Engineer: A proline in one of the target's loops lies against both helices of our minibinder. The target is a phosphohistidine phosphatase from Pleomorphomonas.

Target sequence: MPRLFILRHAKSPPAISGQKDFDRPLSERGRAAAPVIGRYMADEGYLPDLVLCSPSARTRETFDGVKPFLPERVAVDYVRELYEASLGAMLKVIVTHAEAAERLLVVGHNPSVHRLATTLPEDGDPAELARLGAKFPTASLAVIEFSRTWSEIEPGDGRLIAFVTPADLGGPAGD

Starting binder: QDILERFLKELLELFPDYLDWLRRVADSGGDNPAERIRRVIRNFAKELELLVRQFRDEYREERQ

Here is the predicted structure of the unmutated complex.
């Protein structure tokens, strides 16, 4: 059964004058939050066989903090289209790149990763679905399972397995 | 205003995606098209409500 792991990049400071958005790094708190999520993924067995990551600095740095807790051989694709993607663009990236992957991690940006996380699951713990609907803070992870192939997924096809923030795990709070 | 502009952009971006999903139900010939259509429409309404709520919350925060 396909599993989608959705990770919003960790906390990043506001852009300073002359700094491109693409190049904004993580804050100190963001760098501390990423390994908290990585450790959680390893502890729960939420281990991807493919990672699709936006190539911006903050998404790459978030994944760098998670990566030590994942299998050493996990395939990682840095996909430009994930940077400032709409929901539709993100779904197209998933369908195009997932191929034979069964467990897919997407590392991206709000609002699109939040919309992805709310659009796909209809099943799950009602309290967790409501909490997810309210906000998707930096370094939040959503885990969604499907009974259909990646190309067949429609809105509401998924089951929300988990939704966690770094704060839930005793880590630094996100935005 | 940046918050309003972002909200309207996100709102308008939902329509093509949901129209495409409805078109796929019509084209696919798959099982139970009425239930699939109902699910797509229900999710569209949910996502619109979430966007309006997000806009309201961000607007309140900016005014504090």
């Amino acid at each position: 059964m396909p599993r989608l792991f959705i990770l919003r990049h960790a906390k990043s400071p506001p852009a300073i004058s002359g700094q491109k958005d693409f190049d904004r790094p993580l804050s100190e708190r963001g760098r501390a939050a990423a390994p908290v999520i990585g450790r959680y993924m390893a502890d729960e067995g939420y281990l991807p066989d493919l990672v699709l990551c936006s190539p911006s600095a903050r998404t790459r740095e978030t994944f760098d903090g998670v990566k030590p807790f994942l299998p050493e051989r996990v395939a990682v694709d840095y996909v430009r289209e994930l940077y400032e993607a709409s929901l539709g663009a993100m779904l197209k990236v998933i369908v195009t790149h997932a191929e034979a992957a069964e467990r897919l991690l997407v590392v991206g940006h709000n609002p699109s990763v939040h919309r992805l996380a709310t659009t796909l699951p209809e099943d799950g713990d009602p309290a967790e679905l409501a909490r997810l609907g309210a906000k998707f803070p930096t370094a939040s992870l959503a885990v969604i399972e499907f009974s259909r192939t990646w190309s067949e997924i429609e809105p509401g096809d998924g089951r929300l397995i988990a939704f966690v923030t770094p704060a839930d795990l005793g880590g630094p709070a996100g935005d | 205003q940046d918050i309003l502009e972002r909200f309207l952009k996100e709102l308008l971006e939902l329509f093509p995606d949901y129209l495409d999903w409805l078109r796929r139900v019509a084209d696919s010939g798959g099982d139970n098209p009425a239930e699939r259509i109902r699910r797509v429409i229900r999710n569209f309404a949910k996502e619109l409500e979430l966007l309006v709520r997000q806009f309201r919350d961000e607007y309140r925060e900016e005014r504090q």

What surrounds that proline?

Analyst: The target's Pro155 sits between hydrophobic Leu87, Leu91 and acidic Glu122, Glu154 and Asp157. A helix carrying Arg115, Thr118 and Thr119 continues the site. All structures and outcomes here are computed, not measured.

Engineer: The first trial puts phenylalanine in place of the binder's Tyr18. What happens?

Analyst: A large predicted loss. Tyr18 rests against the target's Pro155, and the variant has no reliable bound pose. Only the hydroxyl is removed, so it probably matters, though that contact doesn't explain why.

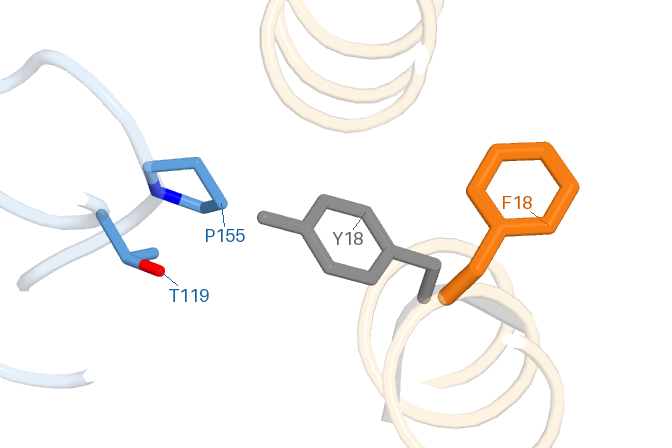
Phenylalanine replacing Tyr18 near Thr119 and Pro155, with the old side chain gray, the new one orange and target residues blue. These views use one predicted model apiece and draw its polar contacts as dashes; the text goes by what most predictions agree on, which may be fewer bonds.

Engineer: And glutamine in place of the binder's Glu47?

Analyst: Predicted binding is essentially unchanged. The salt bridge to the target's Arg115 goes, but glutamine still hydrogen-bonds to Thr118 and adds a bond to its backbone. The charge seems dispensable here. The starting design remains the incumbent, our best so far.

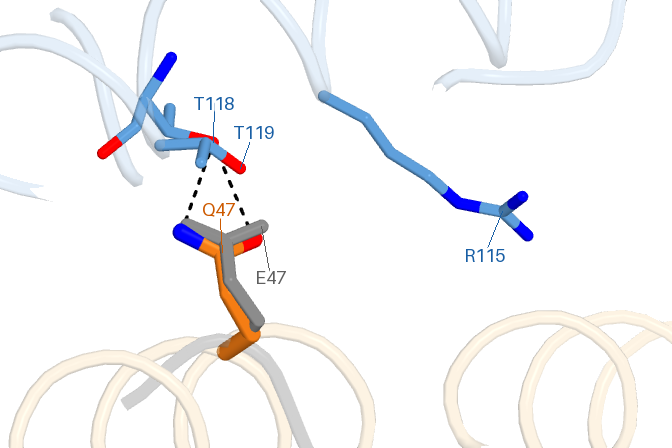
Glutamine replacing Glu47, with the target's Arg115, Thr118 and Thr119.

Engineer: What about phenylalanine in place of Trp21, on the binder's first helix?

Analyst: Predicted binding is improved. Tryptophan touches the target's Leu91, Thr119 and Pro155; phenylalanine gives up Thr119 and reaches Leu87. The smaller, wholly nonpolar ring may fit better against the two leucines. This becomes the incumbent.

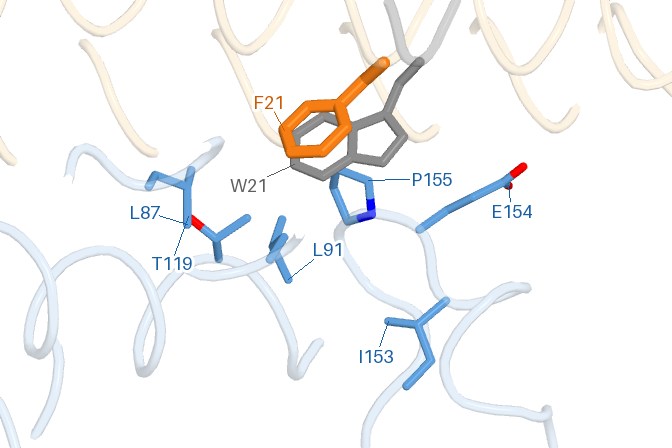
Phenylalanine replacing Trp21, with the target's Leu87, Leu91, Thr119 and Pro155.

Engineer: On that design, isoleucine in place of Leu14?

Analyst: Predicted binding is sharply reduced. Leucine lies against the target's Arg115, which isoleucine only grazes. The binder's Glu10 also loses Pro111, and its Glu47 loses Thr118. Branching nearer the backbone may unsettle this end of the interface. Leu14 stays.

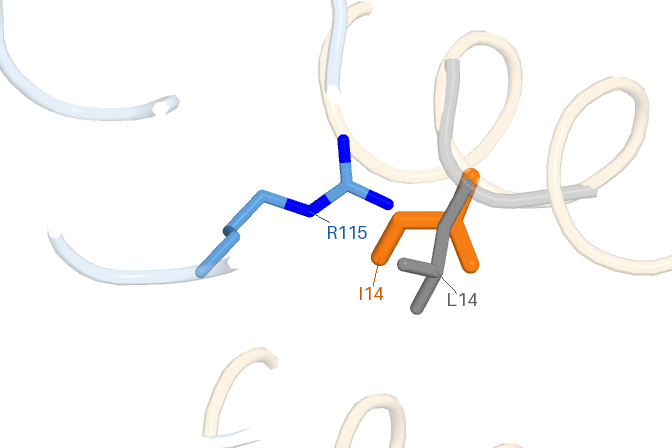
Isoleucine replacing Leu14, beside the target's Arg115.

Engineer: How does phenylalanine in place of Tyr18 fare with Phe21 present?

Analyst: Again the predicted loss is large. Tyrosine sits on the target's Pro155, while the variant finds no dependable placement. An aromatic ring alone appears insufficient in either background.

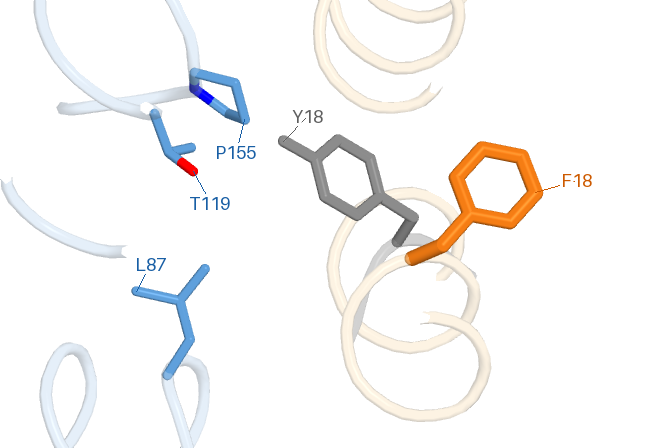
Phenylalanine replacing Tyr18, with the target's Leu87, Thr119 and Pro155.

Engineer: Take glutamine in place of Asp17 together with leucine in place of Tyr18.

Analyst: Predicted binding is greatly reduced. In the incumbent, Asp17 hydrogen-bonds to the backbone of the target's Gly88 and Tyr18 covers Pro155. How the variant would dock is uncertain. Losing tyrosine could suffice, so this says little about Asp17.

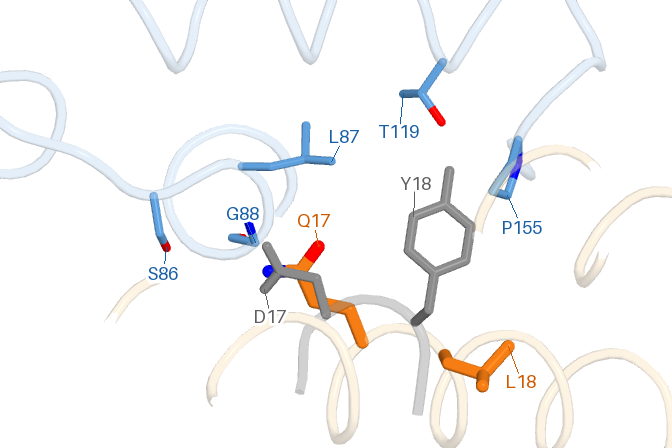
Glutamine replacing Asp17 and leucine replacing Tyr18, near the target's Leu87, Gly88, Thr119 and Pro155.

Engineer: And lysine in place of Tyr18?

Analyst: That brings a heavy predicted loss, with no credible pose. Lysine has a polar tip but no flat face for the target's Pro155. With the phenylalanine results, this suggests the position wants both ring and hydroxyl.

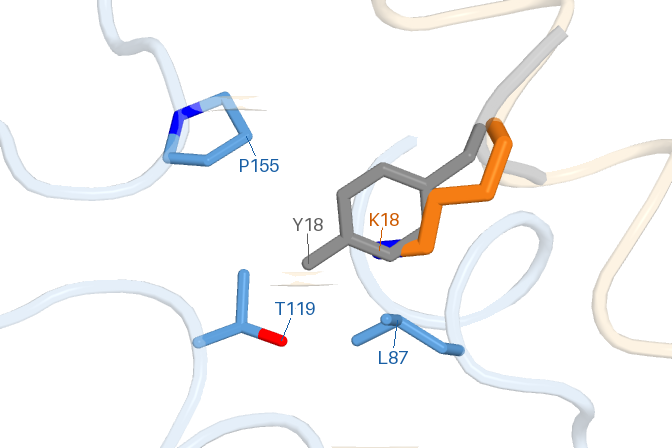
Lysine replacing Tyr18, with the target's Leu87, Thr119 and Pro155.

Engineer: What does leucine in place of Phe21 do?

Analyst: It causes a large predicted loss. Phenylalanine spans the target's Leu87, Leu91 and Pro155, whereas the leucine variant has no well-defined binding mode. Leucine may be too small to bridge a patch that both aromatic residues reach across.

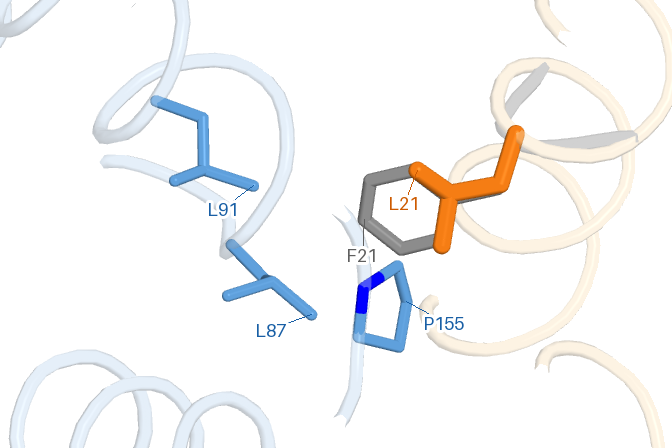
Leucine replacing Phe21 near the target's Leu87, Leu91 and Pro155, with the variant overlaid on the earlier design's pose.

Engineer: Next, leucine in place of Val25 and proline in place of Val40?

Analyst: Predicted binding is much reduced, and no trustworthy pose emerges. The valines only brush the target's Glu154 and Pro155, respectively. Proline could distort the binder's second helix, but the two changes aren't separated.

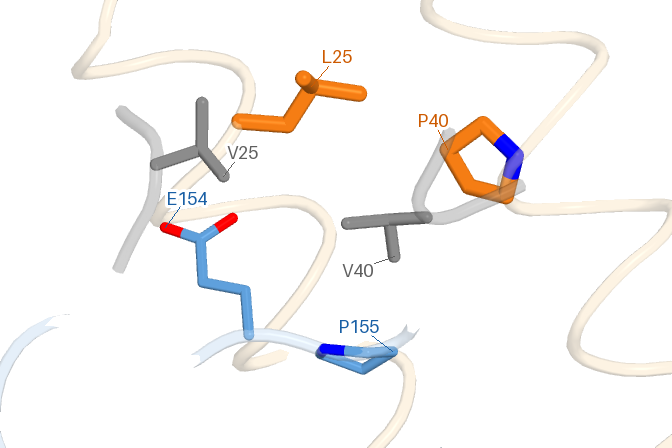
Leucine replacing Val25 and proline replacing Val40, with the target's Glu154 and Pro155.

Engineer: Lysine in place of Tyr18, this time with asparagine in place of Arg39?

Analyst: The pair gives a steep predicted loss and an unresolved pose. Besides removing the ring from the target's Pro155, it removes the arginine that pairs with Asp157. Lys18 alone already has this outcome, so asparagine's effect is unknown.

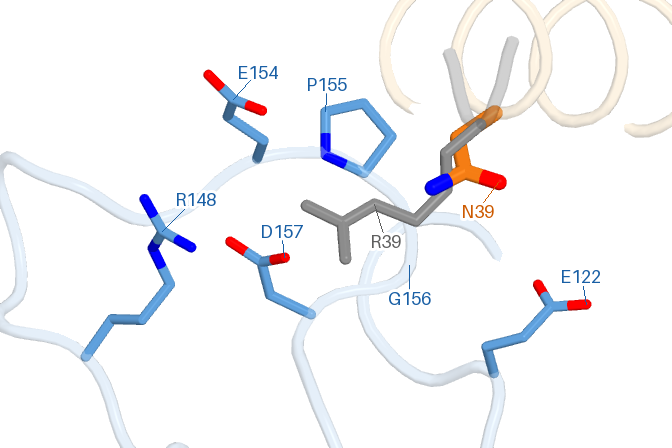
Asparagine replacing Arg39, with target residues including Glu122, Arg148, Glu154 and Asp157.

Engineer: Suppose methionine goes in place of both Arg39 and Arg42.

Analyst: A large predicted loss follows, without a convincing pose. The arginines form salt bridges with the target's Asp157 and Glu122, respectively, which methionine cannot. Although Arg39 also lies near the target's like-charged Arg148, these acidic loops seem to favor positive partners. Neither arginine is tested alone.

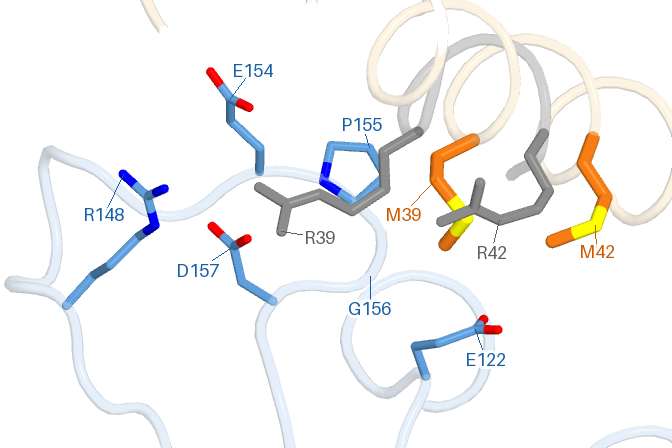
Methionines replacing Arg39 and Arg42, with target residues including Glu122, Arg148 and Asp157.

Engineer: How about valine in place of Asn43 and isoleucine in place of Leu50?

Analyst: Together they give a predicted gain. Asn43 touches the target's Pro155, while valine reaches Thr119 too. Isoleucine keeps leucine's contact with Thr118 but drops Gly133. The binder's Tyr18 now hydrogen-bonds to Thr119, and its Val40 settles against Pro155. Snugger nonpolar packing may be responsible, though neither change can take the credit alone. Both join Phe21 in the new incumbent.

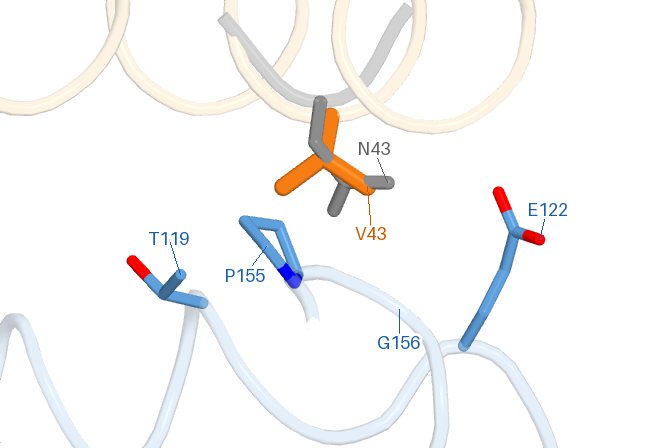
Valine replacing Asn43, with the target's Thr119, Glu122, Pro155 and Gly156.

Engineer: From there, serine in place of Glu10 and leucine in place of Glu47?

Analyst: Predicted binding is strongly reduced, leaving no reliable pose. Both glutamates form salt bridges with the target's Arg115; Glu10 also touches Pro111, and Glu47 hydrogen-bonds to Thr118. Serine is short and leucine nonpolar, so either change could contribute.

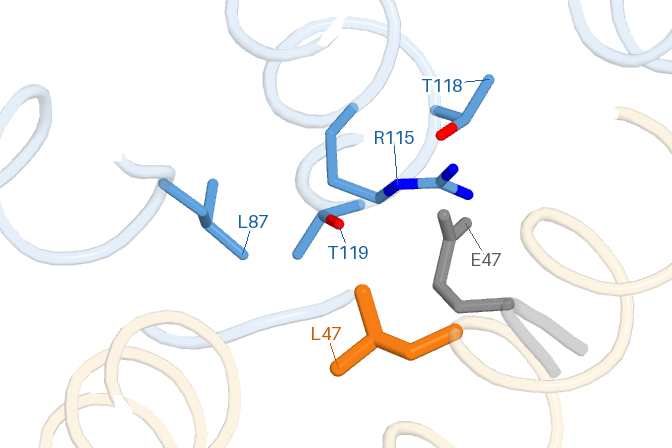
Leucine replacing Glu47 near the target's Arg115, Thr118 and Thr119, with the variant overlaid on the earlier design's pose.

Engineer: Glutamine in place of Glu13, with valine in place of Phe15?

Analyst: There is no clear predicted gain or loss. Neither binder position touches the target consistently, before or after, which probably explains the tolerance. The binder's Arg39 picks up contact with Glu122, but the incumbent stands.

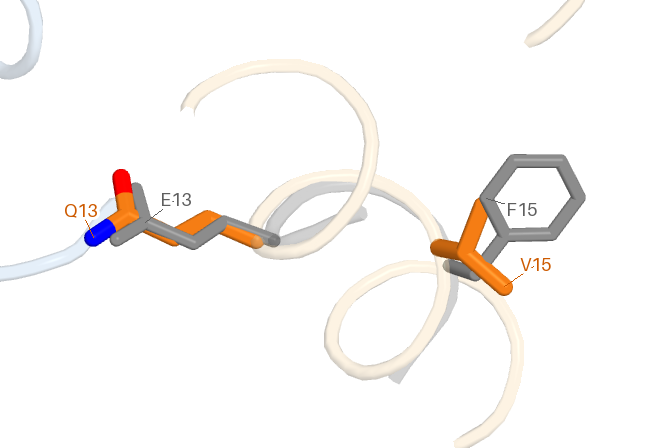
Glutamine replacing Glu13 and valine replacing Phe15, with no target residue near enough to draw.

Engineer: And isoleucine in place of Val40?

Analyst: Predicted binding stays about level. Both side chains lean on the target's Pro155, and the extra carbon apparently adds little. Val40 is retained.

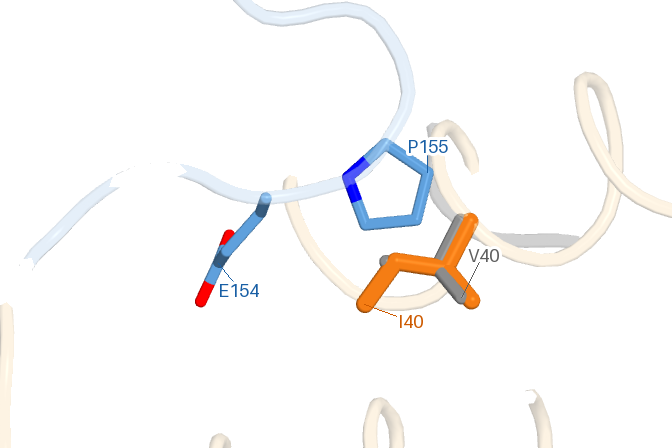
Isoleucine replacing Val40, with the target's Glu154 and Pro155.

Engineer: What about methionine in place of Glu47?

Analyst: The predicted loss is large. Glutamate's links to the target's Arg115 and Thr118 disappear, and methionine touches Pro155 instead, suggesting a shifted pose. Since glutamine is tolerated in the starting design, hydrogen bonding to Thr118 may matter more than charge.

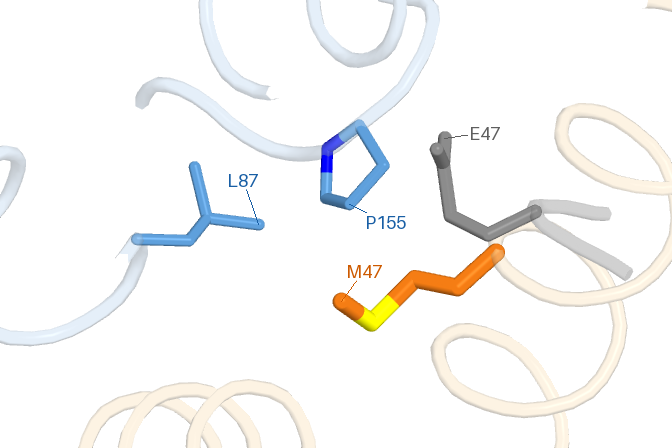
Methionine replacing Glu47 near the target's Leu87 and Pro155, with the old binder overlaid on the new pose.

Engineer: Which design is best overall?

Analyst: The one carrying Phe21, Val43 and Ile50. Its predicted binding is greatly improved over the start, and its interface is modelled with confidence.

Final binder: QDILERFLKELLELFPDYLDFLRRVADSGGDNPAERIRRVIRVFAKELEILVRQFRDEYREERQ

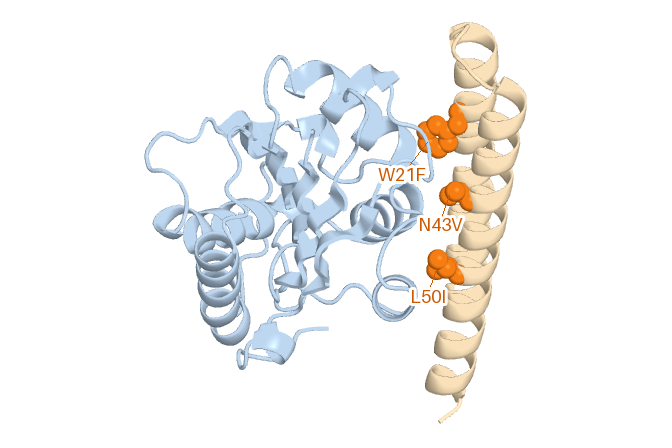
The whole final complex, with the target pale blue, the binder pale orange and side chains that differ from the start as orange spheres.

Engineer: So what does this target want from a binder?

Analyst: The predictions favor close packing around the target's Pro155. On the binder, that means tyrosine at 18, which can also hydrogen-bond to Thr119, phenylalanine at 21 reaching Leu87 and Leu91, and valine or isoleucine at 40. Val43 and Ile50 are favored as a pair, against the target's threonines.

Along the target's helix, they favor leucine at binder position 14 against Arg115, and glutamate or glutamine at 47 bonding to Thr118. Arginines at 39 and 42 complement the acidic loops, though the evidence is joint. The binder's Glu10 and Asp17 make polar contacts whose individual worth is untested.

The predictions argue against replacing Tyr18, or using leucine at 21, isoleucine at 14 or a nonpolar side chain at 47. Removing both arginines is also disfavored, and proline within the second helix is suspect.